Substitutions in a minibinder for a winged helix DNA-binding domain protein

Target, a winged helix DNA-binding domain protein from Sphingomonadales: MVSSEFQPKGPTDLRSTISDDDRMLYLMDEISRRARRSYDLSVAELGLNRTQWRIIGLLLQEPDLTQGEIAKRLELESATIGQAVMALCKRGVTQREKTPSDGRVWKIRFTDDIKELLPQLRLAADRLHEVLWMGFKPDEKAMLRRLLDQLSKNLTIIPNAID

Starting binder, 80 residues: GEERKEKVKEVFREVVKENPELKVSDEQLEEFFRYIDENKVSSPEAIANLFNNALSDIHDEEVYNQPLPEELIKRLKELE

Predicted complex (target, then binder):
Amino acid sequence: MVSSEFQPKGPTDLRSTISDDDRMLYLMDEISRRARRSYDLSVAELGLNRTQWRIIGLLLQEPDLTQGEIAKRLELESATIGQAVMALCKRGVTQREKTPSDGRVWKIRFTDDIKELLPQLRLAADRLHEVLWMGFKPDEKAMLRRLLDQLSKNLTIIPNAID
Amino acid sequence: GEERKEKVKEVFREVVKENPELKVSDEQLEEFFRYIDENKVSSPEAIANLFNNALSDIHDEEVYNQPLPEELIKRLKELE
């Protein structure tokens, strides 16, 4: 069991520099990466990359978004979203539609062809979650969700240094 | 077979050489080759999409913004 107290011994004992909190962050990253890689395999066999899947997931929850709104929601560059939407349109699962109230506003909408793809995406997700959450009770998952929400909220206080 | 796998690797080495901004090391590329081999990924579309995801992981980004998947798919299909 890793101790909650760290006592660095000096400049040459670099192993004690890593805290339990650091290790927890490493664990979250490892879990995210492994889950992502497992899911990527199933999604790639369906002809989708990660960005395309994320767009599909977003549009299932918030239909009728513009490319700009999608980019903002996913926190990705407009060019990246534009390329992903173009690929989804070329595949025939999405299309651009003018809004009735403003002919200059183009929304991204599913076509009927999405109906063949969604059950397969659902199956891929279900397979991952069956293993990922094995051994959890419902109240444990609910608690974890609340704790993760708090961590996410705390991070919004930290200035974004990427830009 | 093995000849096809080696030709696939050559395509990726050429693409990485032609696109130095990708900043993919030989070790990272070999890891990618192991990944697709271990998971028996053979579809050109799947391989190209997985490479795009690998670039995002290498550079700690959600999406790598470039047209590589279509070019890769074309080159990989030419091996068939």
């Amino acid at each position: 069991m890793v101790s909650s107290e760290f006592q660095p011994k000096g400049p040459t004992d670099l192993r004690s520099t890593i805290s339990d909190d650091d290790r927890m962050l490493y664990l979250m990253d490892e879990i995210s990466r492994r889950a992502r890689r497992s899911y990527d395999l199933s999604v790639a066999e369906l002809g989708l990359n990660r960005t395309q899947w994320r767009i599909i997931g977003l549009l299932l929850q918030e239909p009728d978004l513009t490319q700009g709104e999608i980019a903002k929601r996913l926190e990705l560059e407009s060019a990246t979203i534009g390329q992903a939407v173009m690929a989804l349109c070329k595949r025939g699962v999405t299309q651009r539609e003018k809004t009735p109230s403003d002919g200059r506003v183009w929304k991204i909408r599913f076509t009927d062809d999405i109906k063949e793809l969604l059950p397969q995406l659902r199956l891929a997700a279900d397979r991952l979650h069956e293993v990922l959450w094995m051994g959890f009770k419902p109240d444990e998952k609910a608690m974890l969700r609340r704790l993760l929400d708090q961590l996410s909220k705390n991070l919004t206080i930290i200035p974004n240094a990427i830009d | 077979g093995e000849e096809r796998k080696e030709k696939v690797k050559e395509v990726f080495r050429e693409v990485v050489k032609e696109n130095p901004e990708l900043k993919v090391s030989d070790e990272q590329l070999e890891e990618f080759f192991r990944y697709i081999d271990e998971n028996k990924v053979s579809s050109p579309e799947a391989i190209a999409n997985l490479f795009n995801n690998a670039l995002s992981d290498i550079h700690d980004e959600e999406v790598y913004n470039q047209p590589l998947p279509e070019e890769l798919i074309k080159r990989l299909k030419e091996l068939e």

The target site is mostly helical, with charged residues (Arg36, Arg37, Asp40, Arg50, Arg54) alongside nonpolar ones (Leu41, Ala44, Leu76). The binder meets it with helices 2 and 3 and the loop that follows. All structures and outcomes here are predictions, with no measured affinities behind them.

Each mutant is built on and compared with the reference, the best design so far, which stays in place unless a replacement is stated.

1. What do Leu50 to Glu in helix 3 and Glu62 to Val in the loop do? Result: Predicted affinity falls, and the mutant has no reliable pose. In the reference, Leu50 rests against target Asp40, Leu41 and Ala44, while Glu62 forms a salt bridge with target Arg54. An acid beside Asp40 or the loss of that bridge could be responsible.

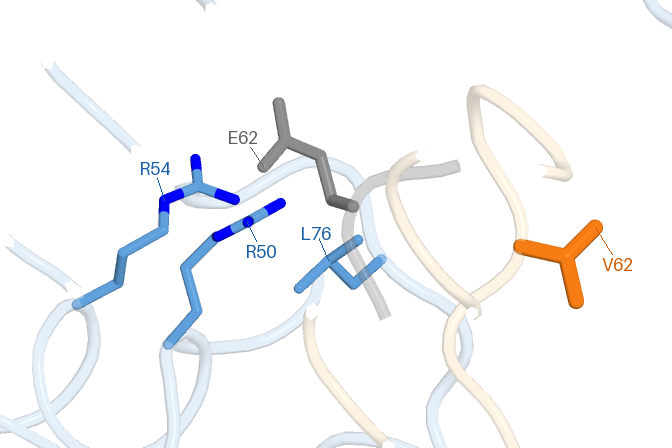
Glu62 to Val, overlaid on the reference pose near target Arg50, Arg54 and Leu76, with the old side chain gray, the new one orange and target residues blue. Here and below, any dashes link polar atoms that lie close in one sampled model; some don't hold up in repeat predictions, and the text doesn't count them.

2. How does Asn53 to Ile in helix 3 fare with Glu70 to Gln in helix 4? Result: Predicted affinity is lower, with no dependable placement. Asn53 hydrogen-bonds to target Asp40 and the backbone of target Arg50, which an isoleucine side chain cannot do. Glu70 only grazes target Lys90, making position 53 the likelier cause.

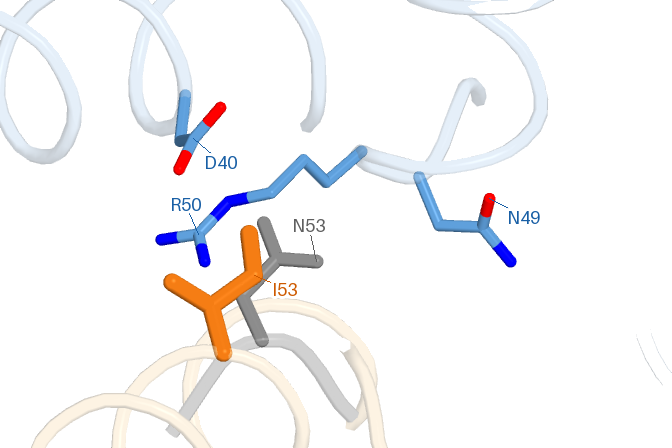
Asn53 to Ile, with target Asp40, Asn49 and Arg50.

3. What follows from Glu61 to Gln and Val63 to Ile, both in the loop? Result: Predicted affinity is about the same, though the pose is uncertain. Glu61 has no lasting target contact, and Val63 lies against target Thr51. Both substitutions are conservative, which may explain the similar outcome.

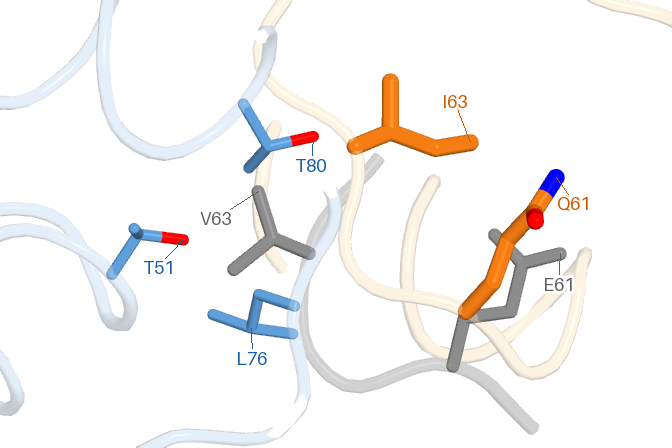
Val63 to Ile and Glu61 to Gln, with target Thr51, Leu76 and Thr80.

4. What about Ser42 to Thr, in the loop before helix 3, with Asn52 to Ile within that helix? Result: Predicted affinity rises, and this mutant becomes the reference. Position 42 makes no persistent contact, and position 52 only brushes target Asn49, before and after. The contacts do not explain the gain.

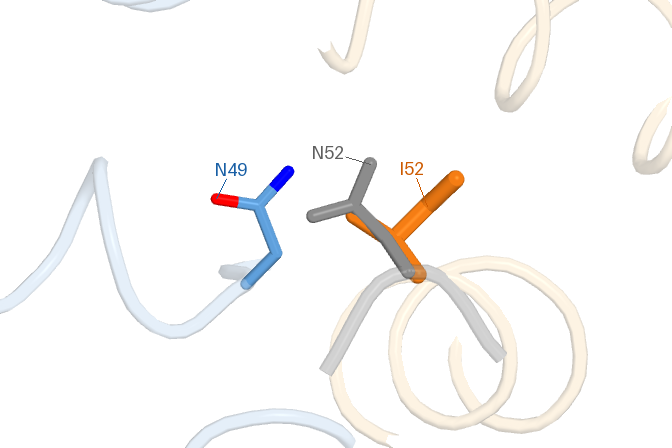
Asn52 to Ile, with target Asn49.

5. How does the binder respond to Ala46 to Leu in helix 3 and Tyr64 to Trp in the loop? Result: The modelled interface deteriorates sharply, leaving no trustworthy pose. Ala46 sits against target Ala44, where leucine may be too bulky. Tyr64 has no stable contact in this reference, but tryptophan could still disturb the loop.

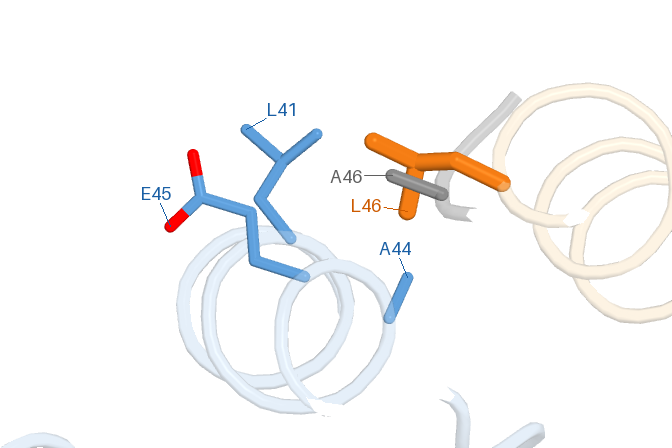
Ala46 to Leu, with target Leu41, Ala44 and Glu45.

6. What happens with Asn53 to Leu and Glu62 to Asp? Result: Predicted affinity is much lower, and the binder cannot be placed with confidence. Leucine lacks the amide that bonds to target Asp40 and Arg50. Aspartate keeps the charge but may be too short to reach target Arg54 well.

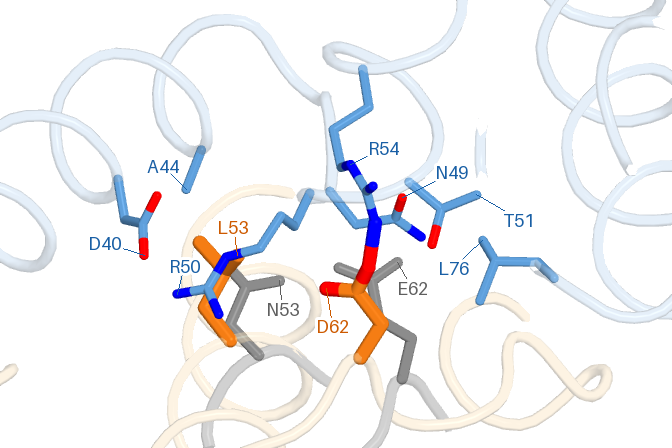
Asn53 to Leu and Glu62 to Asp, with target Asp40, Arg50, Arg54 and Leu76.

7. What comes of Asp60 to Gly in the loop and Pro69 to Ile in helix 4? Result: The modelled interface improves greatly, and both substitutions enter the reference. Position 60 still has no regular contact, and Ile69 just skims target Asn49. However, binder Tyr64 now hydrogen-bonds to target Asn49 and packs against it and Thr51. Adding a flexible glycine, removing a rigid proline, or both may let the loop settle onto the target.

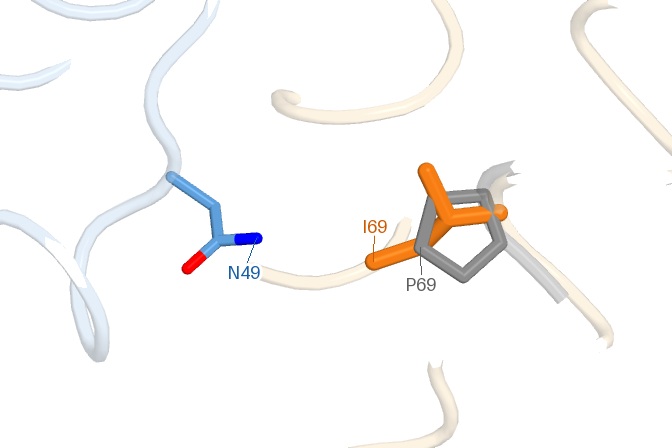
Pro69 to Ile, with target Asn49.

8. Do Ile47 to Leu in helix 3 and Gln66 to Glu in helix 4 make a difference? Result: Predicted affinity is essentially unchanged. Position 47 stays out of steady contact. Glu66, like glutamine, touches target Ala87 and hydrogen-bonds through its own backbone to target Gln83, a bond that needs no particular side chain.

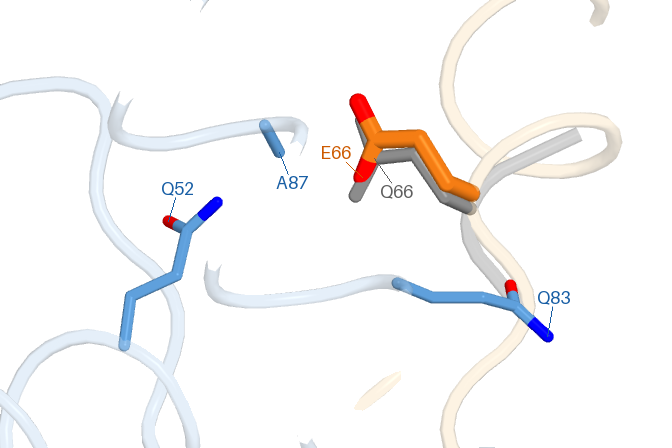
Gln66 to Glu, with target Gln52, Gln83 and Ala87.

9. What is the effect of Leu50 to Glu with Asn53 to Phe? Result: Predicted affinity falls steeply, and no convincing pose emerges. Both original residues touch target Asp40. Glutamate would bring a like charge to it, while phenylalanine would replace its hydrogen-bond partner with a bulky ring.

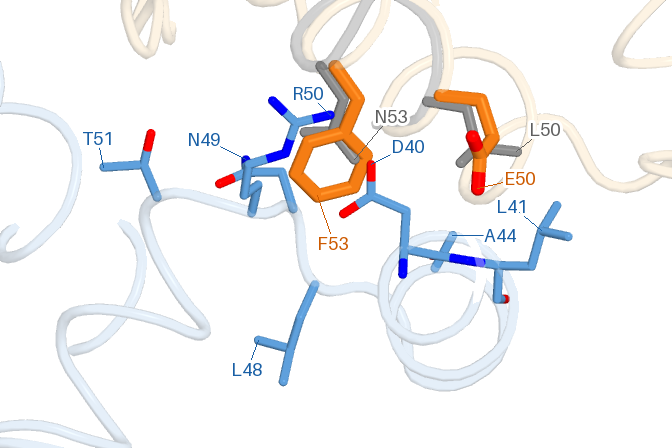
Asn53 to Phe and Leu50 to Glu, overlaid on the reference pose near target Asp40, Leu41, Ala44 and Arg50.

10. Where do Asn53 to Lys and Glu62 to Gln lead? Result: Predicted affinity is far lower, with the binder's position unresolved. Lysine could in principle pair with target Asp40, but it is long and would bring positive charge near target Arg50. Neutral glutamine cannot keep the salt bridge to target Arg54.

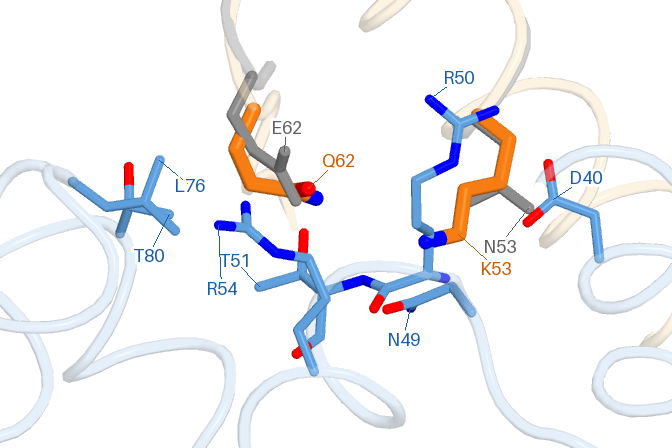
Asn53 to Lys and Glu62 to Gln, overlaid on the reference pose near target Asp40, Arg50, Thr51 and Arg54.

11. What if helix 3 takes Asn49 to Gln and Asp57 to Glu? Result: The modelled interface deteriorates. Binder Gln49 keeps the contacts with target Leu48 and Asn49, and also reaches Ala44 and hydrogen-bonds to the Gly47 backbone. Glu57 keeps salt bridges with target Arg37 and Arg50 but loses the one with Arg36. Added contacts evidently do not guarantee a better prediction.

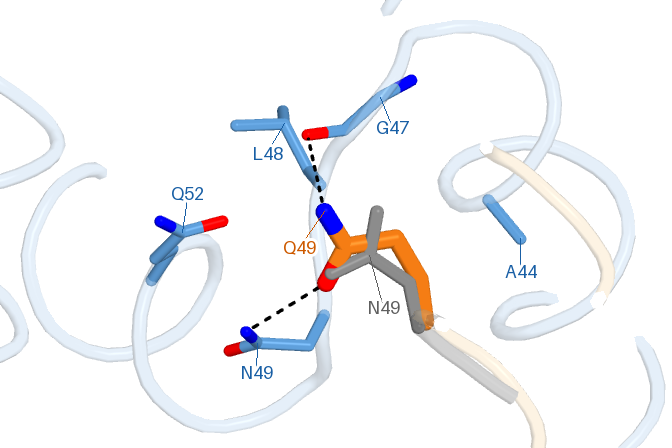
Binder Asn49 to Gln, with target Ala44, Gly47, Leu48 and Asn49.

12. How does Tyr35 to Leu in helix 2 combine with Ala46 to Leu? Result: Predicted affinity falls a long way. Tyr35 lies across target Arg37 and Leu41, whereas the smaller leucine scarcely reaches Leu41. Leu46 touches target Glu45 as well as Ala44, and binder Tyr64 loses its hydrogen bond to target Asn49. Lost ring packing and crowding at position 46 may both contribute.

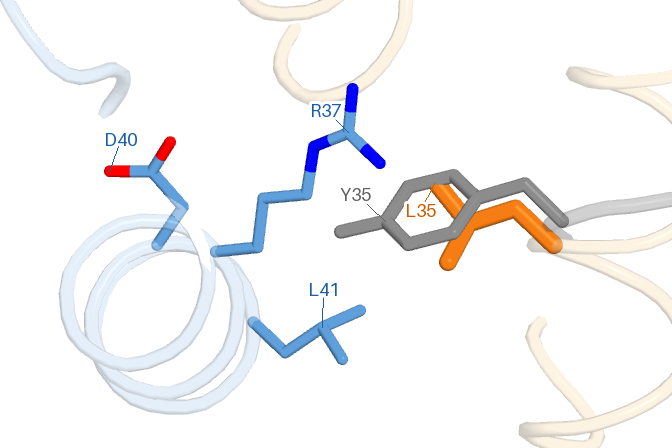
Tyr35 to Leu, with target Arg37, Asp40 and Leu41.

13. What does Asn49 to Gln do alongside Leu50 to Ile? Result: Predicted affinity is lower. Binder Gln49 again extends to target Ala44 and Gly47. Ile50 holds target Leu41 and Ala44 but leaves Asp40, which also loses its hydrogen bond to binder Asn53. Leucine's shape may support that bond, although Gln49 could share the blame.

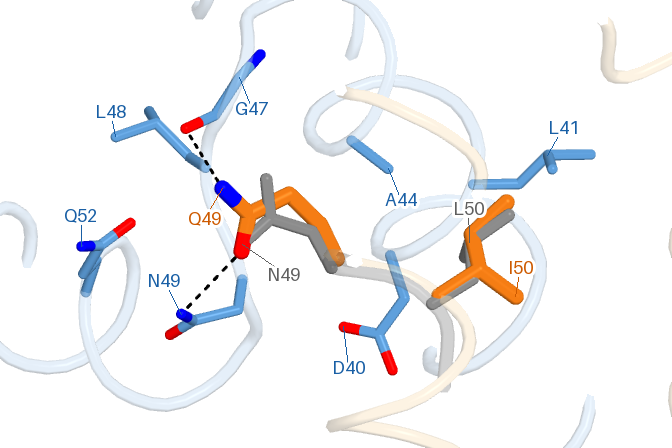
Binder Asn49 to Gln and Leu50 to Ile, with target Asp40, Leu41, Ala44 and Gly47.

14. What about Asn39 to Leu in helix 2 with Gln66 to Glu? Result: Predicted affinity falls. Both positions keep their contacts, but binder Tyr35 no longer rests on target Leu41. Since Glu66 appears tolerated in mutant 8, suspicion goes to Leu39, which also touches Leu41 and may displace the tyrosine.

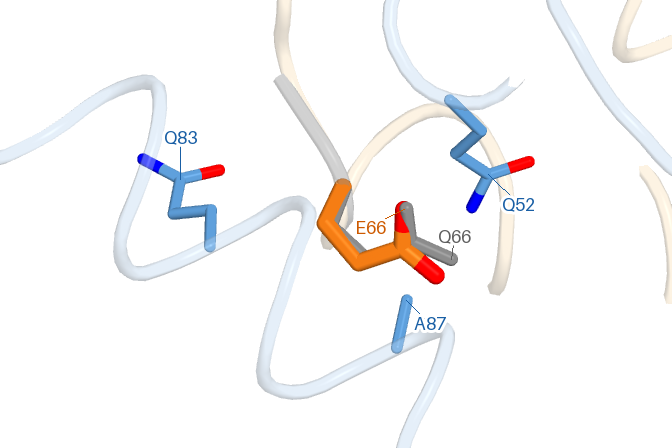
Gln66 to Glu, with target Gln52, Gln83 and Ala87.

15. How do Asn53 to Glu and Gln66 to Leu turn out? Result: The modelled interface deteriorates severely, and the pose is unreliable. Glu53 would put an acid where an amide bonds to target Asp40, inviting repulsion. Gln66 bonds to target Gln83 through its backbone, so its replacement seems the lesser concern.

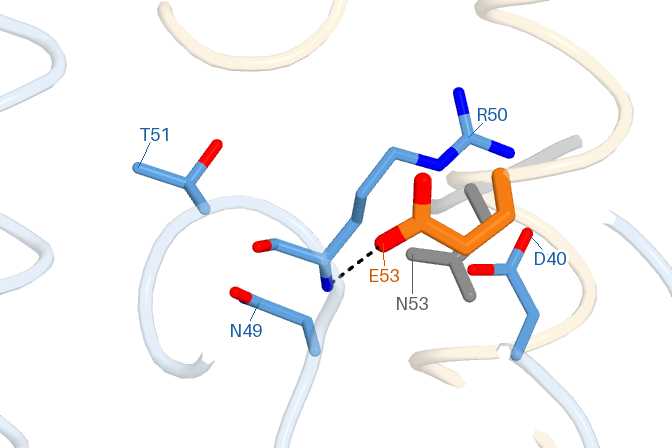
Asn53 to Glu, with target Asp40, Asn49, Arg50 and Thr51.

16. What changes with Ile36 to Leu and Asn39 to Glu, both in helix 2? Result: Predicted affinity holds roughly steady. Position 36 has no sustained contact, and Glu39 touches target Leu41 as asparagine does, suggesting that another polar residue fits here. Binder Asp57 loses its salt bridge with target Arg37 at no evident net cost.

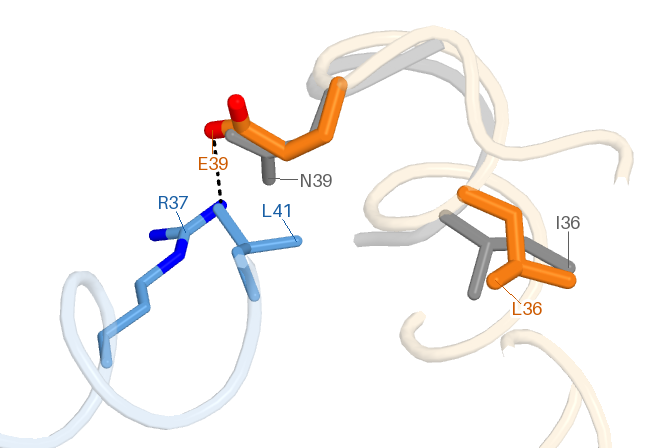
Asn39 to Glu and Ile36 to Leu, with target Arg37 and Leu41.

17. What do Leu50 to His and Ile52 to Gln bring? Result: Predicted affinity is much lower. His50 retains only target Leu41, giving up Asp40 and Ala44, while Gln52 gains contact with target Asn49. The hydrogen bond from binder Asn53 to Asp40 disappears, as does the bridge from binder Asp57 to target Arg37. A polar ring probably fits leucine's place poorly.

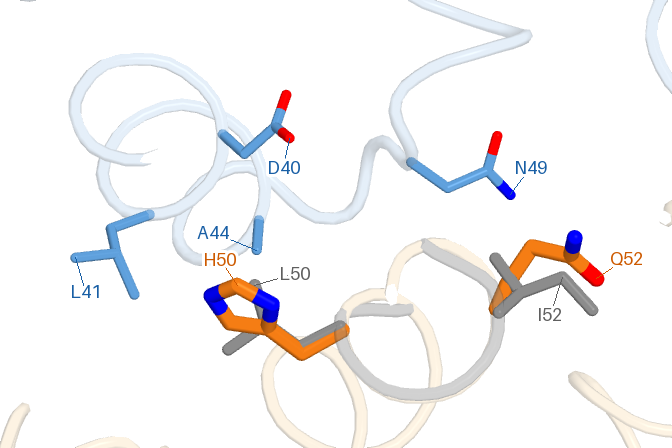
Leu50 to His and Ile52 to Gln, with target Asp40, Leu41, Ala44 and Asn49.

18. What happens when the loop takes Glu62 to Gln and Tyr64 to Ser? Result: Predicted affinity falls markedly. Gln62 touches target Arg50 and Leu76 but loses the Arg54 salt bridge and a hydrogen bond to Thr51. Tyr64 hydrogen-bonds to target Asn49 and Gln52 and spans Thr51, Thr80, Gln83 and Ala84; the small serine reaches only Thr80 and Gln83. Either loss could matter.

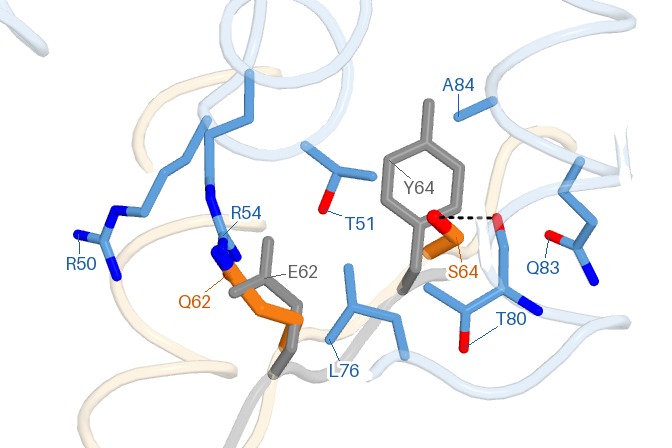
Tyr64 to Ser and Glu62 to Gln, with target Thr51, Arg54, Thr80, Gln83 and Ala84.

The best design is mutant 7, carrying Ser42 to Thr, Asn52 to Ile, Asp60 to Gly and Pro69 to Ile. Its interface is modelled with confidence, and its predicted affinity is far higher than that of the starting binder.

Final binder: GEERKEKVKEVFREVVKENPELKVSDEQLEEFFRYIDENKVTSPEAIANLFINALSDIHGEEVYNQPLIEELIKRLKELE

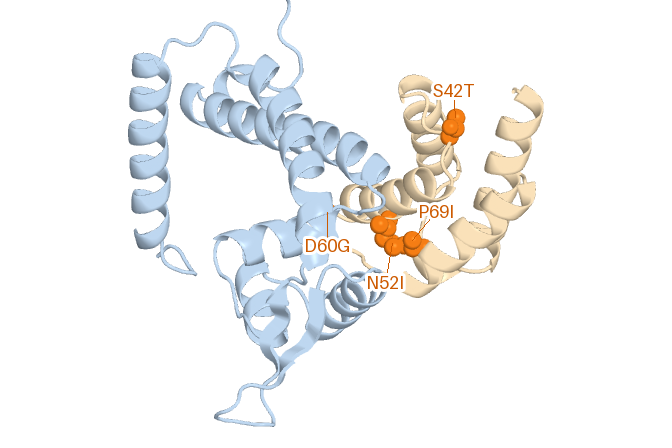
The final complex, with the target pale blue, the binder pale orange and side chains that differ from the start as orange spheres.

What does this target want from a binder? Because substitutions come in pairs, each preference is an inference. In helix 3, the predictions favor leucine at position 50 against target Leu41 and Ala44, asparagine at 53 bonding to target Asp40 and Arg50, a small residue at 46, asparagine at 49 and aspartate at 57 among the target's arginines. In helix 2, they favor tyrosine at 35 over target Arg37 and Leu41, with a polar neighbor at 39. In the loop, they favor glutamate at 62 for target Arg54 and tyrosine at 64 between target Asn49 and Ala84, helped indirectly by the Gly60 and Ile69 pair. They argue against nonpolar or charged replacements at 53, polar residues at 50, extra bulk at 46, shrinking either tyrosine, and shortening or neutralizing Glu62.